Researcher: How can a small helical protein grip a site where oily side chains and prolines lie among charged groups and exposed backbone? The target is a non-heme iron oxygenase ferredoxin subunit from unclassified Nitrososphaerota, and the binder is a 63-residue minibinder.

Target sequence: MRGVAEWTRACGTGEAAEGSPTAVTCAGRRMVILREGDRVYAADAACTHADADLSGGFVAPGAGPGGEPGIRCPLHLSVFELGRGVPLNPPAERPVAVYPAKIDGDSVYVEA

Starting binder: QSAKELRAEKILESFEKQVKETLETLDKRPDAGNKKKKERFLKTFPERLEYIEKEVEEILAEQ

The two are predicted to dock like this:
Amino acid sequence: MRGVAEWTRACGTGEAAEGSPTAVTCAGRRMVILREGDRVYAADAACTHADADLSGGFVAPGAGPGGEPGIRCPLHLSVFELGRGVPLNPPAERPVAVYPAKIDGDSVYVEA
Amino acid sequence: QSAKELRAEKILESFEKQVKETLETLDKRPDAGNKKKKERFLKTFPERLEYIEKEVEEILAEQ
Repeated sequence: MRGVAEWTRACGTGEAAEGSPTAVTCAGRRMVILREGDRVYAADAACTHADADLSGGFVAPGAGPGGEPGIRCPLHLSVFELGRGVPLNPPAERPVAVYPAKIDGDSVYVEA
Repeated sequence: QSAKELRAEKILESFEKQVKETLETLDKRPDAGNKKKKERFLKTFPERLEYIEKEVEEILAEQ
């Protein structure tokens, strides 16, 4: 199964608070989950600039080009939009990895 | 104006903008969680400012 992306349970739906990044460990990786209504987004937890934990960051509503939310890094305030993980402002210059995510019943699943 | 100086200016300008936007977002939904986030953000702001100033100093000192 190594090298094949699979849907893995990241957390319970109730653990993914609306409008606040939630730290999870999923498929052996530290990730953050961000929920907005019926939509859920997943990304690596480490900011690409200085490895700050994005689960301690701040929601940036509508940051992405398709209206996707972003997470503002708690250290230097770079915003990563969660459509493609692209940083929208310096000092971060490299994207974070993002993963397909979904709500299915009482659980959030991530394809990692 | 050099490329290093331009990059440093953009980082400082971005920092100021993001501080304002962070506070505005937290103020729009002043629930108990966001009030705690705002208190923590303000309490830790001097440390955050120190980090950004060090980043700028390092950029301007690059060879």

Modeller: Every structure and binding outcome here is computed, not measured. The binder's first helix lies against target F58, L77 and P90, with salt bridges from binder R7 to target E93 and binder E21 to target R72. Its second helix reaches target S20, H49, F58 and the stretch from P74 to L77. Each trial mutates the best design so far, the incumbent, and is compared with it.

Researcher: Does K28A make the starting design bind more tightly or more loosely?

Modeller: More tightly, by prediction, so A28 is carried forward. Neither lysine nor alanine at this first-helix position keeps a contact with the target, so contacts don't explain the gain. Alanine's preference for helices may contribute.

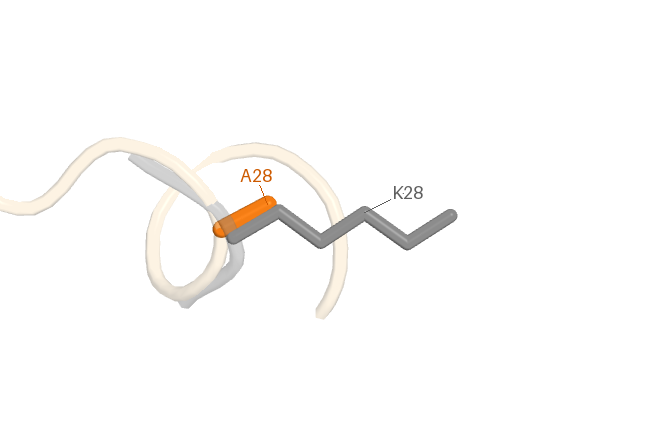
Binder K28A, old side chain gray and new orange, with no target residue, otherwise blue, near enough to draw. In every panel, a dashed line is a polar contact in that particular model; only those that persist from model to model count as bonds in the text.

Researcher: Do F15K, Y51L and E55S together favour or disfavour binding?

Modeller: They strongly disfavour predicted binding, and the binder cannot be placed reliably. In the incumbent, F15 rests on target L77, Y51 meets target L75, and E55 hydrogen-bonds to target H49. Putting a charge against leucine while trimming the second helix's contacts could be costly, but no mutation is isolated.

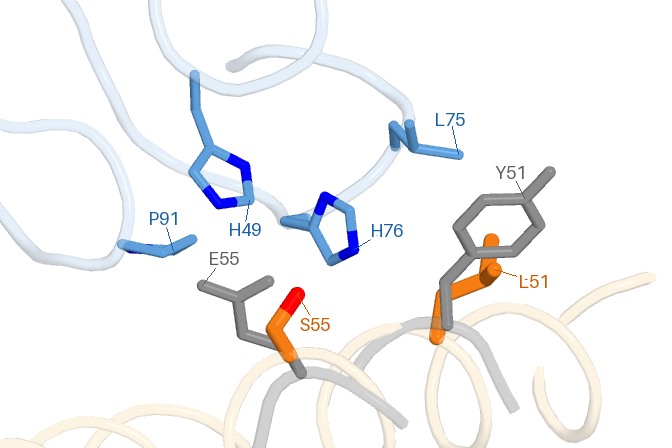
Binder Y51L and E55S with target H49, L75, H76 and P91.

Researcher: Should K10G, V19F and T22D keep, gain or lose binding?

Modeller: They are likely to lose a great deal, and no dependable pose emerges. Along the first helix, K10 grazes target P90, V19 grazes target L77, and T22 sits against target F58. Glycine may loosen the helix, phenylalanine may crowd the interface, and aspartate may resist burial beside a ring. Any of these could be responsible.

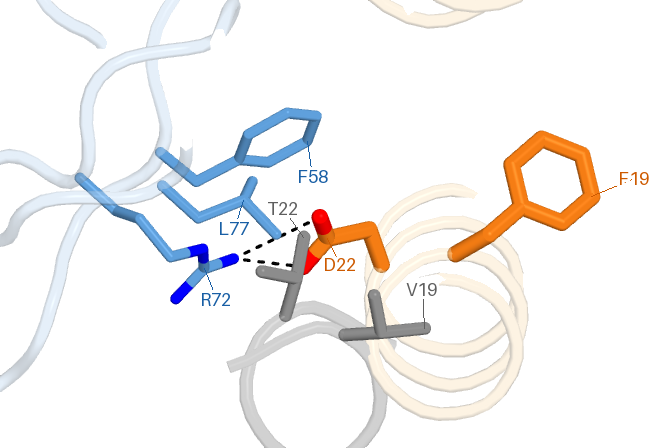
Binder T22D and V19F with target F58, R72 and L77.

Researcher: Tell me whether S14N affects binding.

Modeller: It seems to: modelled binding weakens sharply. This first-helix serine hydrogen-bonds to target N89 and fits against target P90. Asparagine stays against that proline but bonds to its backbone instead. Elsewhere, binder I11 leaves target P91, binder Q18 loses its packing with target R72, and binder K37 loses its bond to target S20. The longer side chain may disturb how the binder sits.

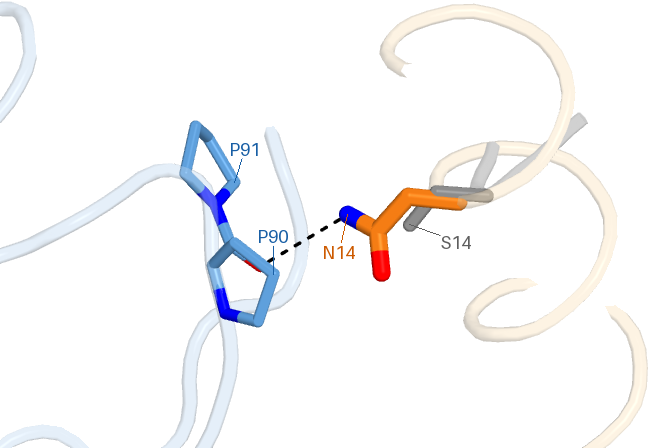
Binder S14N with target P90 and P91, the old binder laid onto the new pose.

Researcher: Is binding tighter or looser with S14R, Q18I and E21D?

Modeller: Far looser in the prediction, with no trustworthy placement. The incumbent's S14 bonds to target N89, while its Q18 and E21 engage target R72 through a hydrogen bond and a salt bridge. Arginine adds bulk, isoleucine's side chain cannot hydrogen-bond, and aspartate has less reach, so together they plausibly dismantle this polar patch.

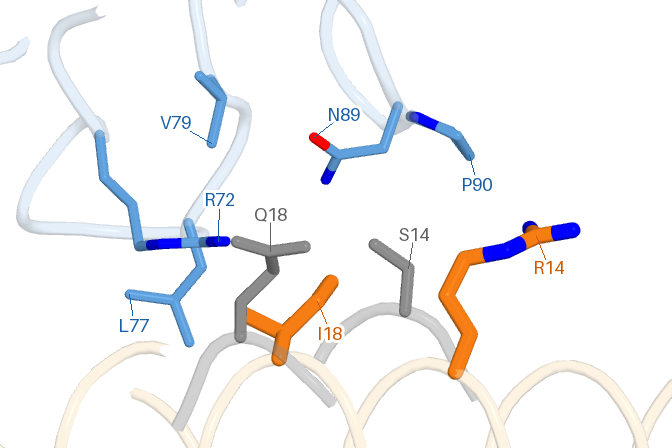
Binder Q18I and S14R with target R72, L77, V79, N89 and P90.

Researcher: Comment on whether T25Y favours binding.

Modeller: It is predicted to disfavour it. The first-helix threonine touches target P61. Tyrosine keeps that contact and reaches target V59, while binder E55 settles against target H49. These added contacts don't explain the loss.

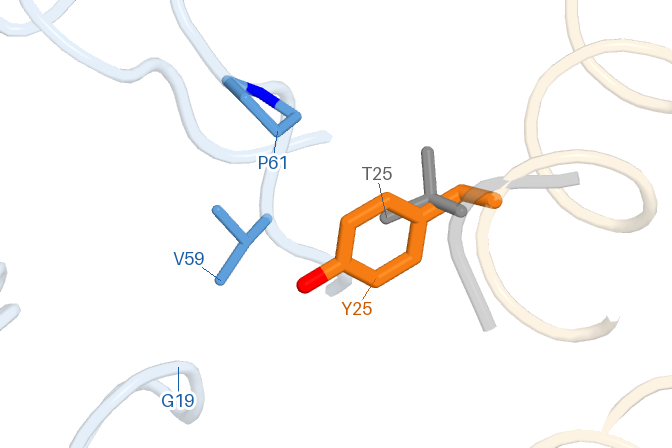
Binder T25Y with target G19, V59 and P61.

Researcher: Is E21K expected to keep, gain or lose binding?

Modeller: Likely to lose it. The salt bridge to target R72 gives way to a lysine that only brushes the arginine. Binder Q18 also loses its packing there, though binder Y51 gains contact with target H49. Replacing an attraction with neighbouring positive charges is a reasonable explanation.

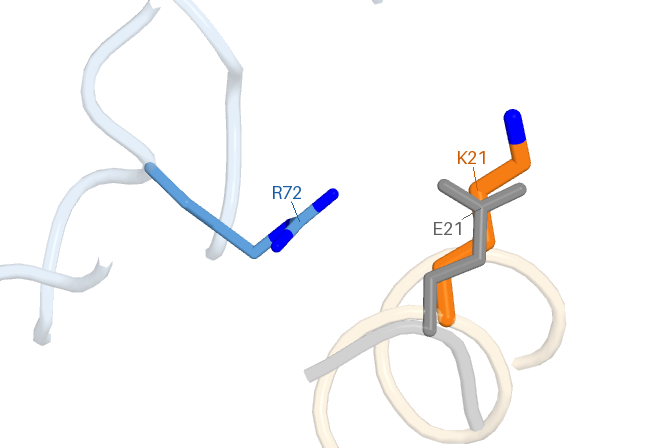
Binder E21K with target R72.

Researcher: Do E21L, T25Y and G33K together affect binding?

Modeller: They seem to: computed binding improves, and all three enter the incumbent. L21 gives up the salt bridge and merely skims target R72, Y25 spans target V59 and P61, and K33 on the second helix reaches target S20, which glycine did not. Binder K37 trades its bond to target S20 for packing against target F58. Binder R48 leaves target L77 and gains a bond to the target's L75 backbone, while binder Y51 moves from target L75 to H49. No single mutation earns the credit, but the salt bridge appears dispensable here, and a tyrosine that hurts alone can belong to a better combination.

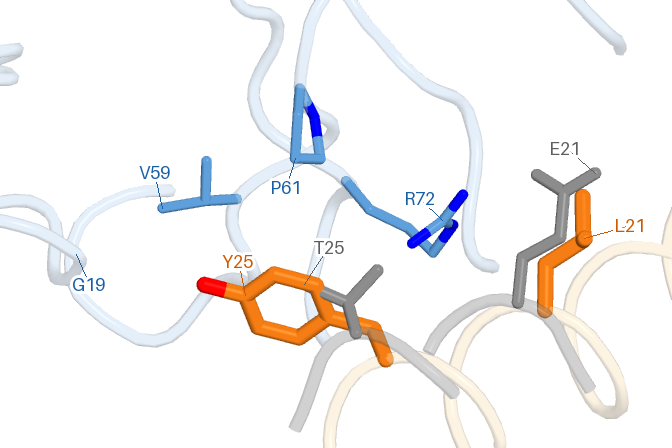
Binder T25Y and E21L with target G19, V59, P61 and R72.

Researcher: Does the K37Y variant bind more tightly or more loosely?

Modeller: More tightly, as modelled, and it becomes the incumbent. The second-helix lysine lies against target F58 and bonds to the backbone of target G57. Tyrosine keeps the phenylalanine contact, rests against target P74 and bonds to that proline's backbone. A ring tipped with a hydroxyl seems well suited to nonpolar surface bordered by backbone. The first helix adjusts too: its F15 moves from target L77 to H76, its T22 moves from target F58 to R72, and its S14 loses the bond to target N89.

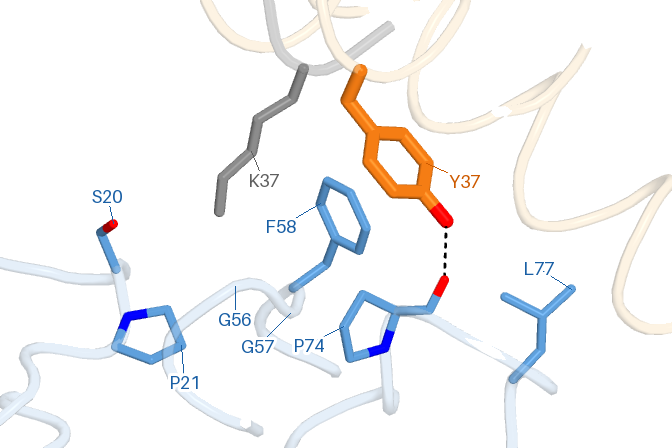
Binder K37Y with target residues including G57, F58, P74 and L77.

Researcher: Do E13D, Y37K and F45Q favour or disfavour binding?

Modeller: They disfavour it in the prediction. Binder positions 13 and 45 have no lasting target contact before or after. The restored lysine touches target F58 and bonds to target S20 and G57, but gives up target P74. Losing the tyrosine is a plausible cause, although F45Q could also affect the binder's own fold.

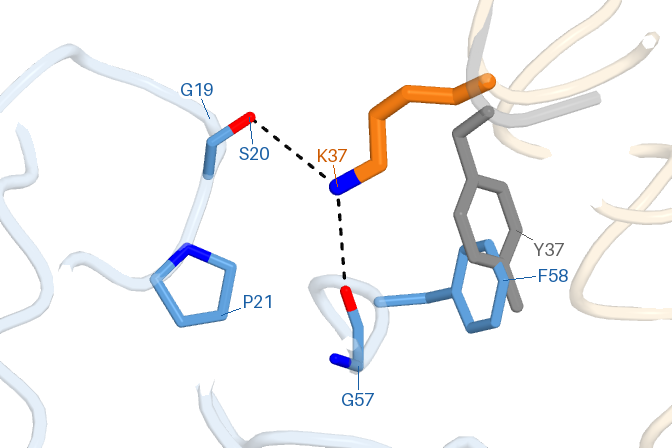
Binder Y37K with target residues including S20, G57 and F58, the old binder laid onto the new pose.

Researcher: On this incumbent, should S14N keep, gain or lose binding?

Modeller: Likely to lose it. Serine and asparagine both lie against target P90, so the contacts leave the loss unexplained. Serine has no bond to target N89 to forfeit this time, which suggests that small size or shape matters in both backgrounds.

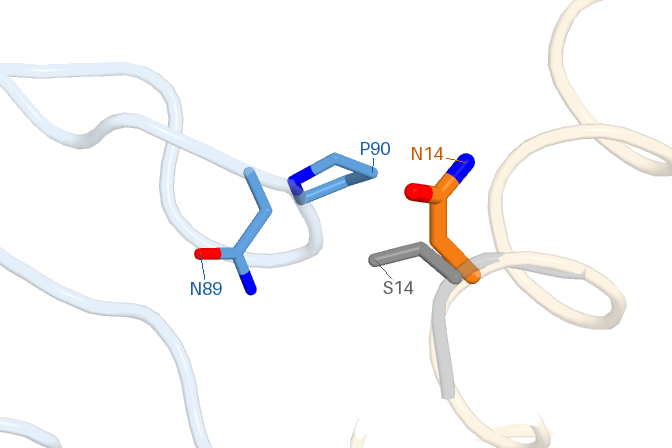
Binder S14N with target N89 and P90.

Researcher: Tell me whether E39A affects binding.

Modeller: It doesn't appear to in the prediction, and the incumbent stays. Neither glutamate nor alanine at this second-helix position engages the target, so the charge seems to matter little.

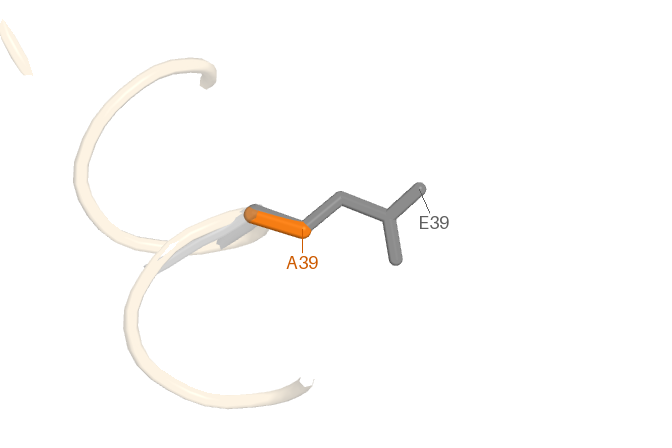
Binder E39A, with no target residue near enough to draw.

Researcher: With S14N, Y37K and V56A, is binding tighter or looser?

Modeller: Much looser, by prediction. N14 adds contact with target N89 and a bond to the target's P90 backbone. K37 exchanges target P74 for bonds to target S20 and G57, and binder T22 leaves target R72 for F58. Binder position 56 stays out of contact. Asparagine at 14 and lysine at 37 each fare worse in single comparisons, so their costs may combine despite the new hydrogen bonds.

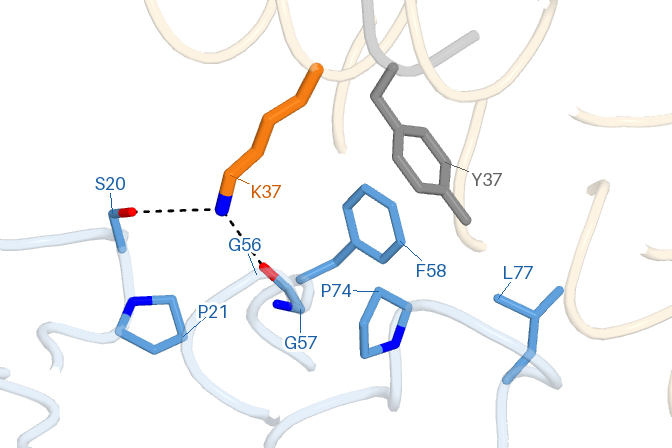
Binder Y37K with target residues including S20, G57, F58 and P74.

Researcher: Does E13D alone favour or disfavour binding?

Modeller: It does neither, as computed, and is not kept. Neither acid at this first-helix position holds on to the target. That points toward Y37K, F45Q or both as the cause of the loss when they accompany it.

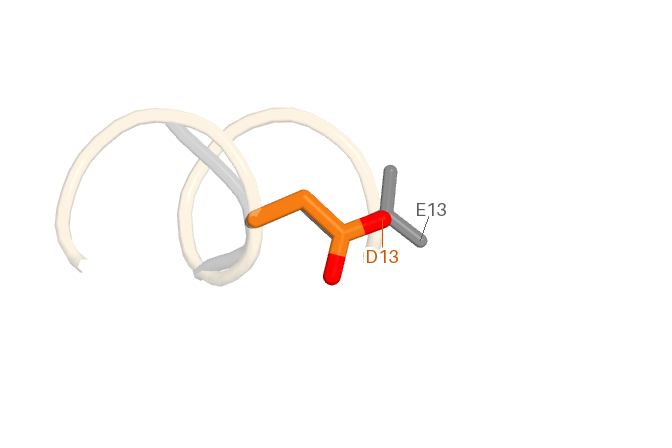
Binder E13D, with no target residue close enough to show.

Researcher: Is E62S expected to keep, gain or lose binding?

Modeller: Likely to keep it, leaving the incumbent unchanged. The position is in the loop at the binder's end, where neither side chain makes a persistent target contact.

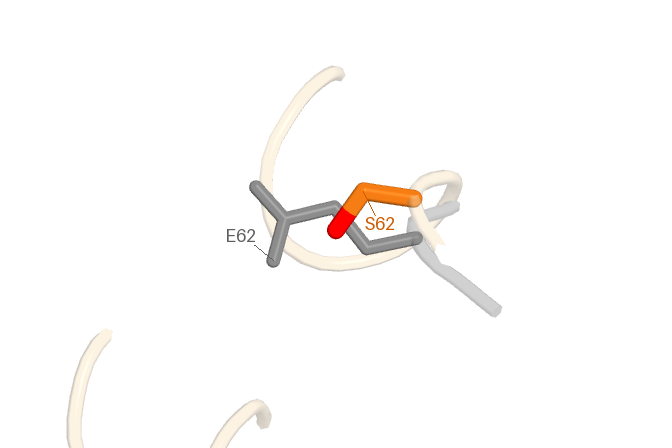
Binder E62S, with no target residue within drawing distance.

Researcher: Do Y25N, R48S and I59V affect binding?

Modeller: They seem to: predicted binding weakens greatly. The incumbent's Y25 now leans on target F58, and asparagine loses that contact. Its R48 bonds to the backbone of target P74 and L75 and lies along that leucine, whereas serine keeps only the bond to L75. Binder position 59 makes no contact either way, and binder T22 lets go of target R72 and L77. The shorter side chains at 25 and 48 probably lack reach, though their shares cannot be separated.

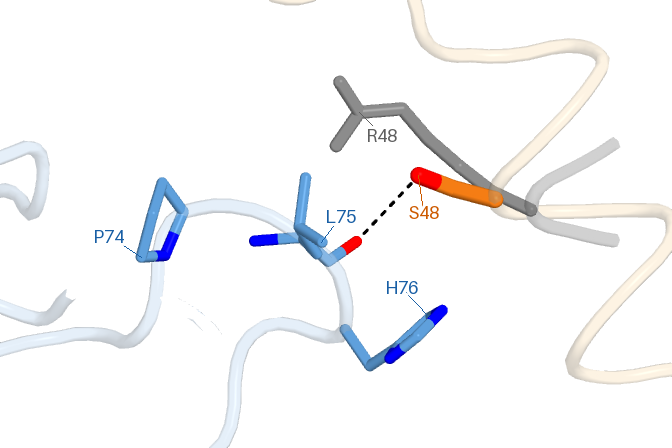
Binder R48S with target P74, L75 and H76.

Researcher: Does L26P make binding tighter or looser?

Modeller: Far looser, as modelled. Leucine rests against target F58, while proline loses touch and the pose shifts, with binder T22 moving from target R72 and L77 to F58. Proline lacks the backbone hydrogen needed within a helix, so it may distort the first helix as well as removing a nonpolar contact.

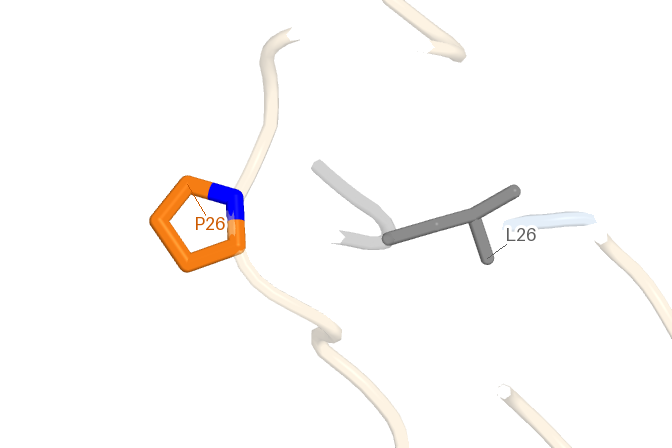
Binder L26P, the old binder laid onto the new pose, with no target residue near enough to draw.

Researcher: Which design is best overall?

Modeller: The one carrying E21L, T25Y, K28A, G33K and K37Y. It is predicted to bind far better than the start, with a confidently modelled interface.

Its sequence: QSAKELRAEKILESFEKQVKLTLEYLDARPDAKNKKYKERFLKTFPERLEYIEKEVEEILAEQ

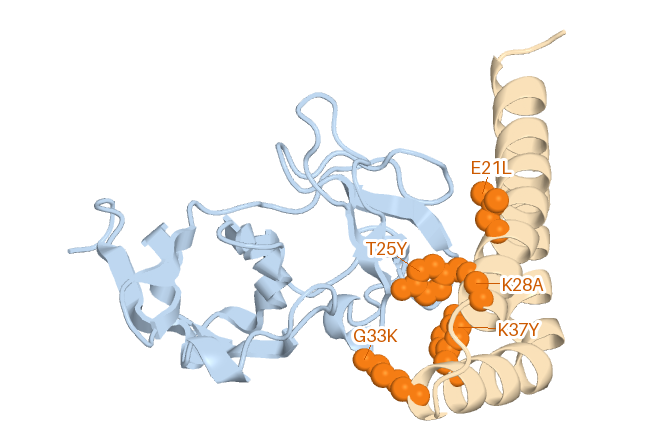
The whole final complex, target pale blue and binder pale orange, with side chains that differ from the start as orange spheres.

Researcher: What does this target want from a binder?

Modeller: The predictions favour nonpolar cover for target F58 from binder Y25, L26 and Y37. The clearest evidence is for tyrosine at 37, which also grips target P74 and its backbone. Binder V19, T22 and F41 cover target L77, and binder F15, Y51 and I52 surround target H76, though none of these is tested alone.

The favoured polar partners are a long arginine at binder 48 for the target's P74 and L75 backbone, binder Q18 and T22 for target R72, binder E55 for target H49, binder K33 for target S20, and binder R7 for target E93. Those assignments rest on modelled contacts or combined mutations. Single mutations support a small serine at binder 14 beside target P90 and alanine at binder 28, while binder 13, 39 and 62 tolerate the changes tried.

The predictions argue against asparagine at binder 14, lysine at binder 21 facing target R72, proline at binder 26, and shortening binder 25 and 48 together. They favour a good overall fit, which extra contacts alone do not guarantee.